Client: The target is a bacterial ParE-like toxin domain-containing protein: MKSLTRPSFWRAYATLDPRTREAARRAYRLFAENPAHPSLRFKPLGGYDHVWSVRINEQYRAVDERRGDTIVWVWVGSHNDLDNLFG

My starting minibinder is: MLEEFKKLVKTEEFREVFEKLAEKVGEEKAAALIIDTLEIFKLFDIEANKEEFLIIFAAMAEALGFTPEEKKAANEVAEEAYEAMKKEGYLKEQ

Co-folded model of the target and the binder:
């Protein structure tokens, strides 16, 4: 599975505090190793056909667009913000 | 990534970039920006691309708490930083 990123992802990433950025990096390392790892809760985002979410920790999520075996990271932020933007 | 940063700043081209940036933001912030940017490229296995580098470089400066003036200084050296890192083999080539 190949990862790409969009500018929107990095803009959102830059707003995270240092501990949350480290958590995001840890979650990505795990995702790269095994996207099916249960802690990641890698699943389609409700109401979208090709948009998926990944759990970083209790409060934070990353969002990607899935294009075949390619993952395009588009956003990262709090669970509450995710619901407001994609809900 | 500290060791790779130390090697990079010994090169003439990147040393000039680092010194220009450090004059405006201080050595600690300059080093942190460069190290964090390199770590992101390695972690996500990102191929060398100038536009993407400029976006990531700016995002790392923002994350490190650069002031507007410091962010402007980072943007002014960003292309030179990209070219130096690419030339020295620190960015994946396609």
């Amino acid at each position: 599975m190949k990862s790409l990123t969009r500018p929107s992802f990095w803009r959102a990433y830059a707003t995270l505090d240092p501990r949350t950025r480290e958590a995001a990096r840890r979650a990505y390392r795990l995702f790269a190793e095994n996207p099916a790892h249960p802690s990641l809760r890698f699943k389609p985002l409700g109401g979208y056909d090709h948009v998926w979410s990944v759990r970083i920790n209790e409060q934070y999520r990353a969002v990607d667009e899935r294009r075949g075996d390619t993952i395009v990271w588009v956003w990262v932020g709090s669970h509450n913000d995710l619901d407001n933007l994609f809900g | 990534m500290l060791e790779e940063f130390k090697k990079l700043v010994k090169t003439e081209e990147f040393r000039e970039v680092f010194e220009k940036l450090a004059e405006k933001v201080g050595e600690e912030k300059a080093a942190a920006l460069i190290i964090d940017t390199l770590e992101i490229f390695k972690l996500f296995d990102i191929e060398a691309n100038k536009e993407e580098f400029l976006i990531i470089f700016a995002a790392m400066a923002e994350a490190l708490g650069f002031t507007p003036e410091e962010k402007k200084a980072a943007n002014e050296v960003a292309e030179e930083a990209y070219e130096a890192m690419k030339k020295e083999g620190y960015l994946k080539e396609q």

Consultant: Every structure and binding effect here is a computed prediction, not a measurement.

Client: Binder L43 rests against target R25, Y28 and R29. Would I regret ordering L43→V?

Consultant: Probably; predicted binding gets worse. The mutant cannot be placed reliably on the target, so the cause is unclear. The starting design remains our reference, the best so far, on which each mutant is built.

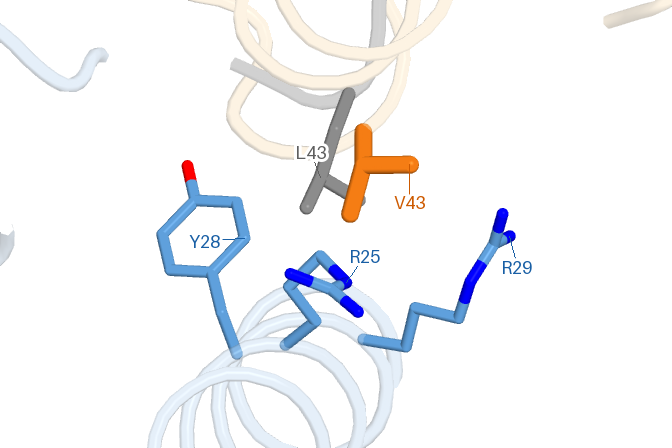
L43→V beside target R25, Y28 and R29, with the old side chain gray, the new one orange and target residues blue. Each close-up shows one of several predicted models, with close polar atoms joined by dashes; only those that persist from model to model count as bonds in the text.

Client: Binder A63 touches target A14 and R21, and its backbone hydrogen-bonds to R21. Does A63→W make a better or a worse binder?

Consultant: A worse one, by prediction. No dependable complex emerges, and I suspect the indole is too large for this spot.

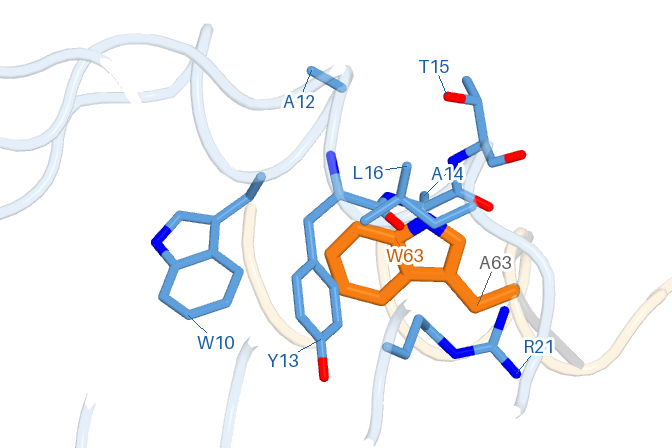
A63→W laid onto the reference's pose, near target W10, Y13, A14 and R21.

Client: Binder D36, in helix 3, has no lasting target contact. Should D36→E count as a gain-of-binding mutation?

Consultant: Yes, it gains predicted binding and becomes the reference. E36 forms salt bridges with target R21 and R25, probably because the extra methylene brings its carboxylate within reach. The gain comes although binder F44 loses contact with target T5 and F9, and binder E52 loses its hydrogen bond to T5.

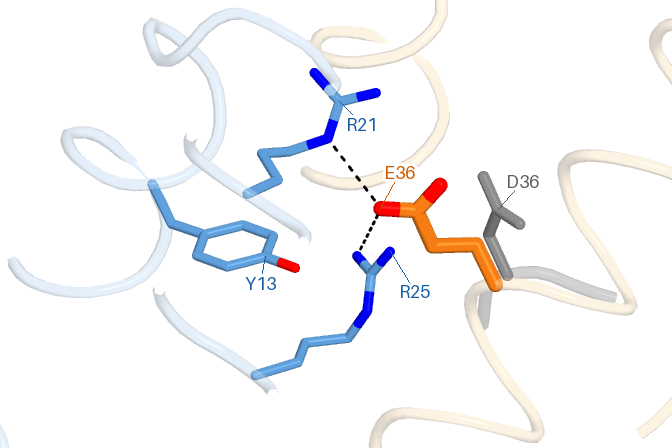
D36→E with target Y13, R21 and R25.

Client: Back to binder A63, beside target A14 and R21. Tell me whether A63→S raises, lowers or preserves binding.

Consultant: It lowers predicted binding, leaving no trustworthy bound arrangement. Since both serine and tryptophan fare worse, this position may need a side chain that is both small and nonpolar.

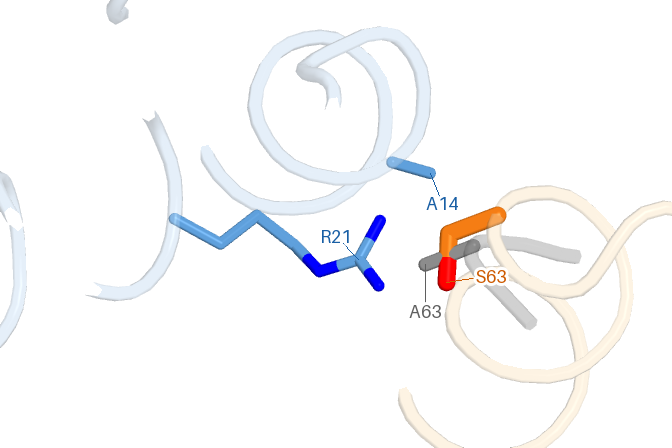
A63→S with target A14 and R21.

Client: Binder K10 has no regular target partner, E36 pairs with target R21 and R25, and L43 meets target R25 and R29. Is K10→E/E36→D/L43→V stronger or weaker than the reference?

Consultant: Much weaker, as modelled, and its position on the target is uncertain. Giving up the glutamate's reach plausibly contributes, but I cannot divide the blame among the mutations.

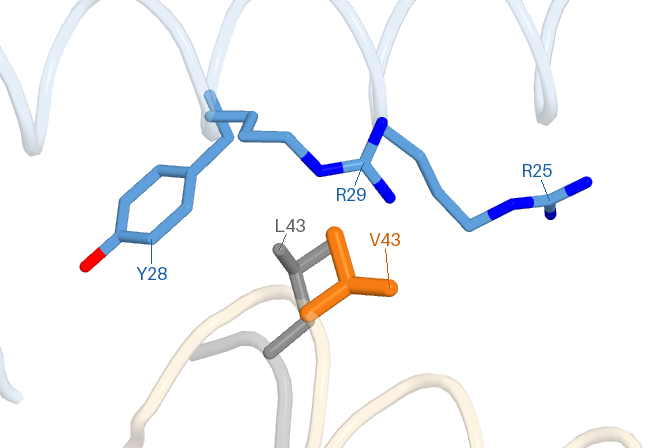
L43→V from the combined mutant, with target R25, Y28 and R29.

Client: Binder L64, in helix 4, only grazes target R21. What's the likely effect of L64→H?

Consultant: A large predicted gain in binding, so H64 joins E36 in the reference. Histidine also just grazes R21. Elsewhere, binder E36 now lies against R21, while binder M60 loses target W10. A more polar residue may suit this edge of the interface, but the contacts don't explain so large a gain.

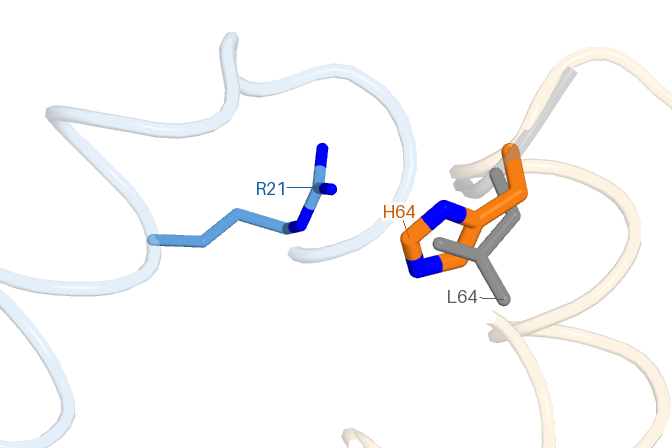
L64→H with target R21.

Client: Binder I55 sits against target P7. Is I55→V something I'd regret ordering?

Consultant: Not really; predicted binding is about unchanged, and the reference stays. V55 keeps P7 and also meets target W10, so the smaller branched side chain seems sufficient.

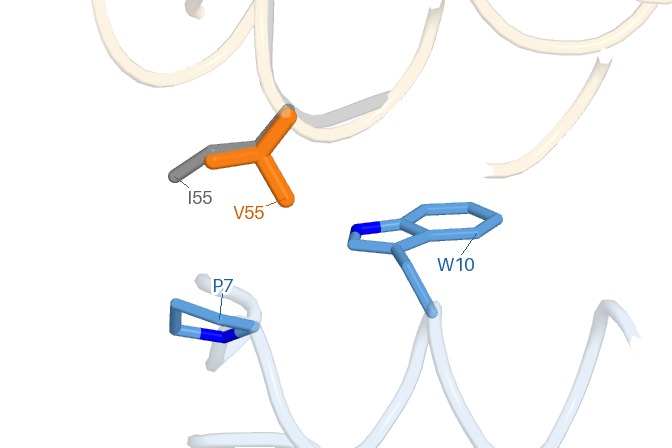
I55→V with target P7 and W10.

Client: Binder E39 lies along target R25 and forms a salt bridge with it, E52 has no stable partner, and I55 touches target P7. Would E39→Q/E52→Y/I55→V give a better or a worse binder?

Consultant: A worse binder, computationally. Y52 hydrogen-bonds to target T5 and W10 and nestles against R6, P7 and W10, and V55 keeps P7. Q39, however, only brushes R25. The lost charge pair may outweigh the tyrosine's new contacts, though this mutant doesn't separate their effects.

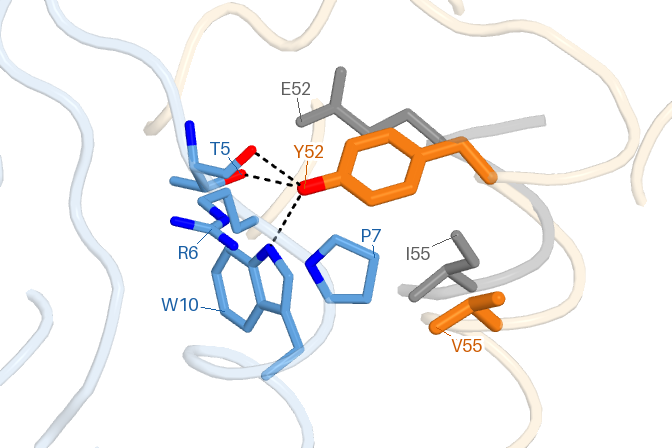
E52→Y/I55→V with target T5, R6, P7 and W10.

Client: Binder N75, in helix 5, makes no consistent target contact. Is N75→D a gain-of-binding mutation?

Consultant: No, it is predicted to be neutral and isn't kept. D75 doesn't engage the target either, which probably explains why the added charge matters little.

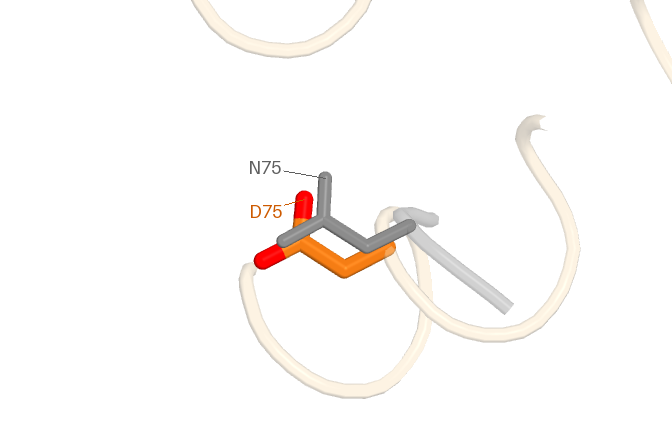
N75→D, with no target residue close enough to draw.

Client: Binder H64 lightly touches target R21. Does H64→D raise, lower or preserve binding?

Consultant: It sharply lowers predicted binding, even though D64 forms a salt bridge with R21. The contacts don't account for that. Perhaps the carboxylate is costly to strip of water, or competes with binder E36 for the same arginine.

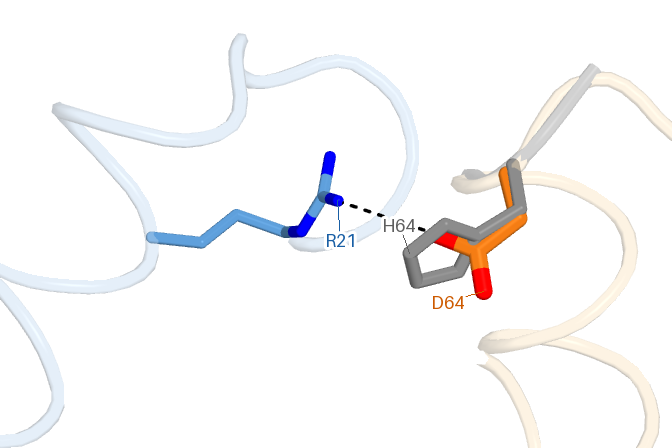
H64→D with target R21.

Client: Binder M60 leans on target Y13. Which describes M60→V better, stronger than the reference or weaker?

Consultant: Neither; modelled binding is equivalent, so M60 stays. Valine makes no persistent target contact, while binder I55 picks up target W10. That may compensate, or the methionine's contact may simply be worth little.

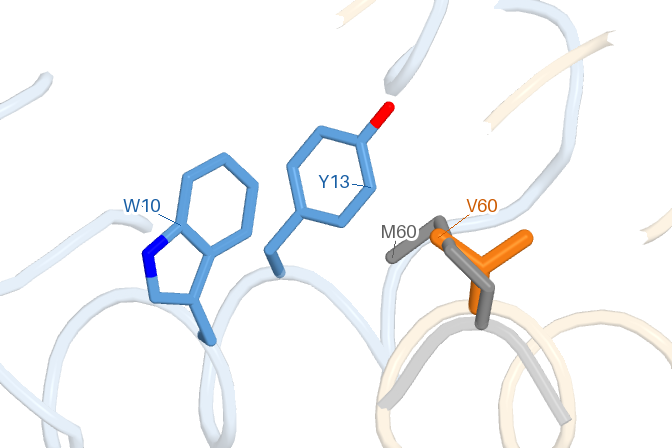
M60→V with target W10 and Y13.

Client: Binder I40 contacts target W10 and Y13, F44 contacts target Y28, and H64 skims target R21. What should I expect from I40→R/F44→Y/H64→Y?

Consultant: A large predicted loss in binding, with no credible docking. My suspicion falls on R40, which puts a positive charge into an aromatic patch near the target's arginines, but either tyrosine could also contribute.

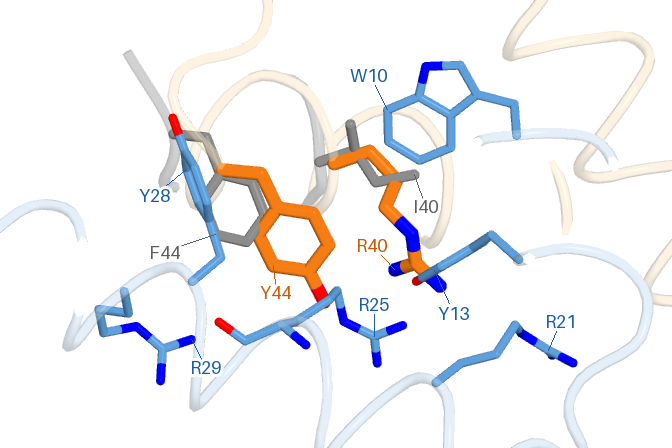
I40→R/F44→Y laid onto the reference's pose, near target W10, Y13, R21, R25 and Y28.

Client: In the reference, binder L43 makes only glancing contact with target R29. Would I regret L43→K?

Consultant: Probably; computed binding gets much worse. K43 still only skims R29, and binder F44 gains contact with target A24. The likely problem is repulsion between lysine and the target's nearby arginines.

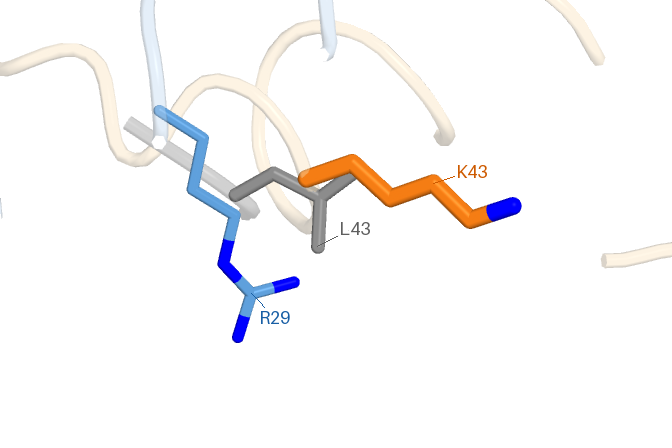
L43→K with target R29.

Client: Binder A59 lies against target W10. Does A59→I turn this into a better or a worse binder?

Consultant: A far worse one, the predictions say. I59 touches target W10 and R11, but along helix 4, binder I55, E62 and A63 lose their packing against target P7, A14 and R21, respectively. The extra bulk seems to wedge the helix away.

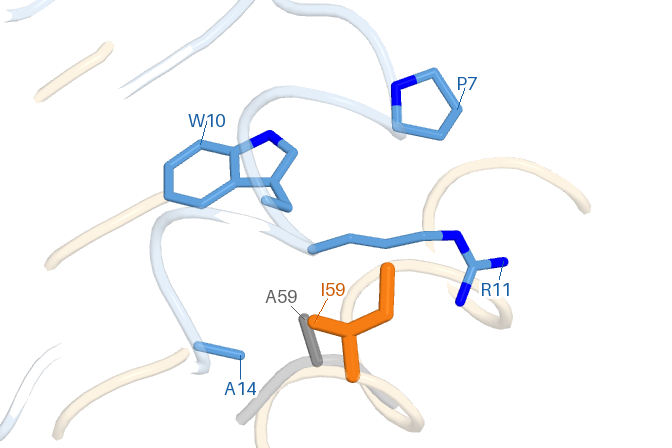
A59→I with target P7, W10, R11 and A14.

Client: Binder I56 also rests on target W10. Should I consider I56→E a gain-of-binding mutation?

Consultant: No, it loses a great deal of predicted binding and has no well-defined bound position. Burying a carboxylate where a hydrocarbon covered the indole is probably expensive.

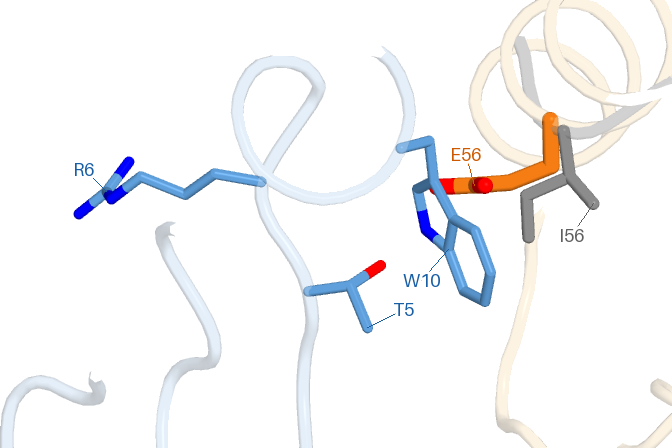
I56→E laid onto the reference's pose, with target T5, R6 and W10.

Client: For that same contact with target W10, indicate whether I56→F raises, lowers or preserves binding.

Consultant: It lowers modelled binding. F56 still meets W10, but binder E36 loses its packing against target R21. Together with the glutamate result, this suggests the site needs both nonpolar character and something like isoleucine's shape.

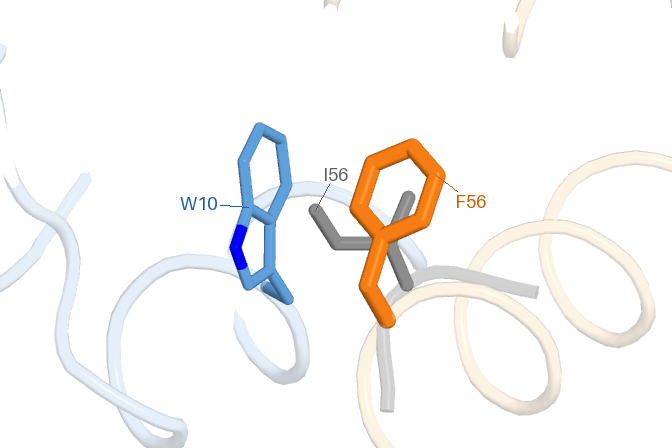
I56→F with target W10.

Client: Binder D45, in a loop, brushes target S3 and Y28. Is the D45→Y mutant stronger or weaker than the reference?

Consultant: Neither; it is expected to bind comparably, and D45 stays. Y45 finds no regular partner on the target, so the aspartate's faint contacts were probably dispensable.

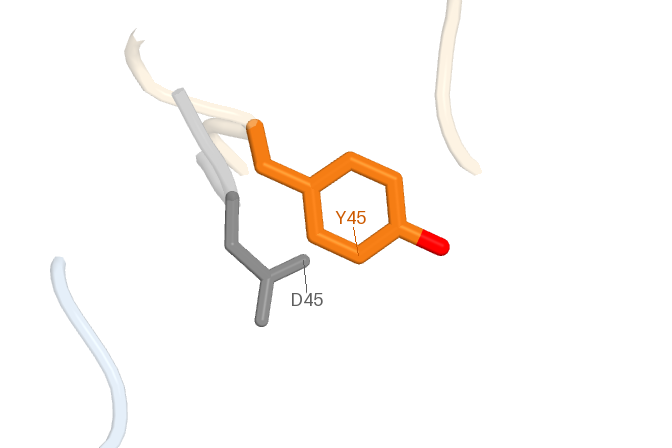
D45→Y, with no target residue near enough to show.

Client: Binder K10, in helix 1, has no sustained target contact, L43 grazes target R29, and I55 touches target P7. What's the likely effect of K10→E/L43→V/I55→V?

Consultant: A predicted gain in binding, and all three mutations enter the reference. V43 settles against target R25 and R29, V55 keeps P7, and binder F44 regains target F9. E10 has no stable contact, though its charge might complement the arginine-rich site from a distance.

No single mutation earns the credit. I55→V alone is neutral, and the earlier mutants carrying L43→V fare worse. Those lack E36 and H64, so valine's effect may depend on its surroundings.

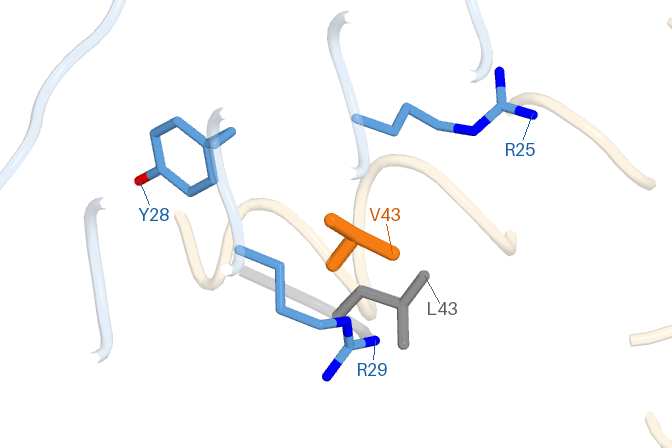
L43→V within K10→E/L43→V/I55→V, beside target R25, Y28 and R29.

Client: Binder E39 still lies along target R25 and pairs with its charge. Would I regret ordering E39→Q?

Consultant: Probably; predicted binding gets worse. Q39 stays against R25 but loses the salt bridge. Glutamine is nearly the same size as glutamate, so the charge appears to be what matters. That also supports the suspicion about Q39 in E39→Q/E52→Y/I55→V.

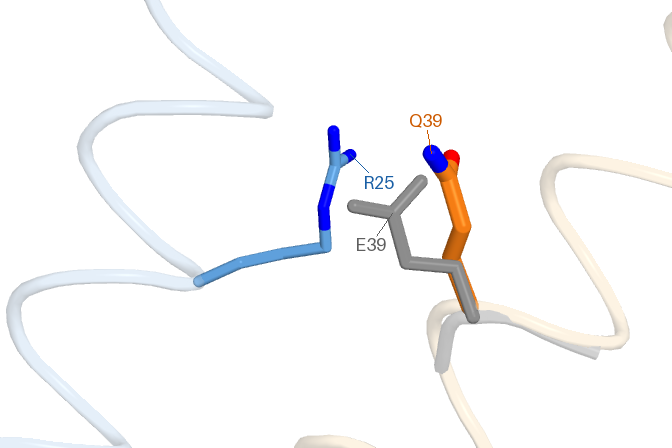
E39→Q with target R25.

Client: Which design comes out best overall?

Consultant: The one carrying K10→E/D36→E/L43→V/I55→V/L64→H. It is predicted to bind far better than the starting design, with a confidently modelled interface. Its sequence is: MLEEFKKLVETEEFREVFEKLAEKVGEEKAAALIIETLEIFKVFDIEANKEEFLVIFAAMAEAHGFTPEEKKAANEVAEEAYEAMKKEGYLKEQ

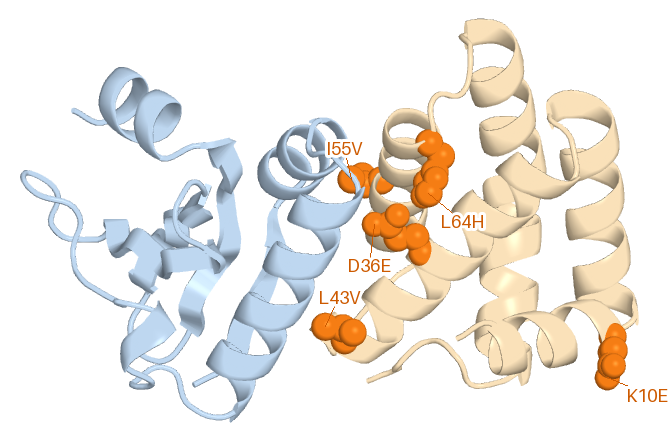
The whole final complex, with the target pale blue, the binder pale orange and side chains that differ from the start as orange spheres.

Client: What does this target want from a binder?

Consultant: The predictions favor a nonpolar face on binder helices 3 and 4, bordered by well-placed acids. Binder I40, F44, I56 and A59 surround target W10. F44 also reaches target T5, F9, R25 and Y28, with a backbone hydrogen bond to Y28. Binder position 55 covers target P7 with either valine or isoleucine. Binder M60 meets target Y13, though valine is tolerated there, and binder E62 and A63 meet target A14.

Glutamate is favored at binder positions 36 and 39. E36 pairs with target R21 and R25 and hydrogen-bonds to Y13, while E39 pairs with R25. At binder position 64, histidine does much better than leucine or aspartate, for reasons the contacts leave open. Position 43 suits an aliphatic residue, and positions 59 and 63 favor alanine.

The predictions argue against bulk at those alanines, serine at 63, lysine at 43, glutamate or phenylalanine at 56, and neutralizing 39. They also caution against judging a mutation by its new contacts, since even an added salt bridge can accompany a large loss in computed binding.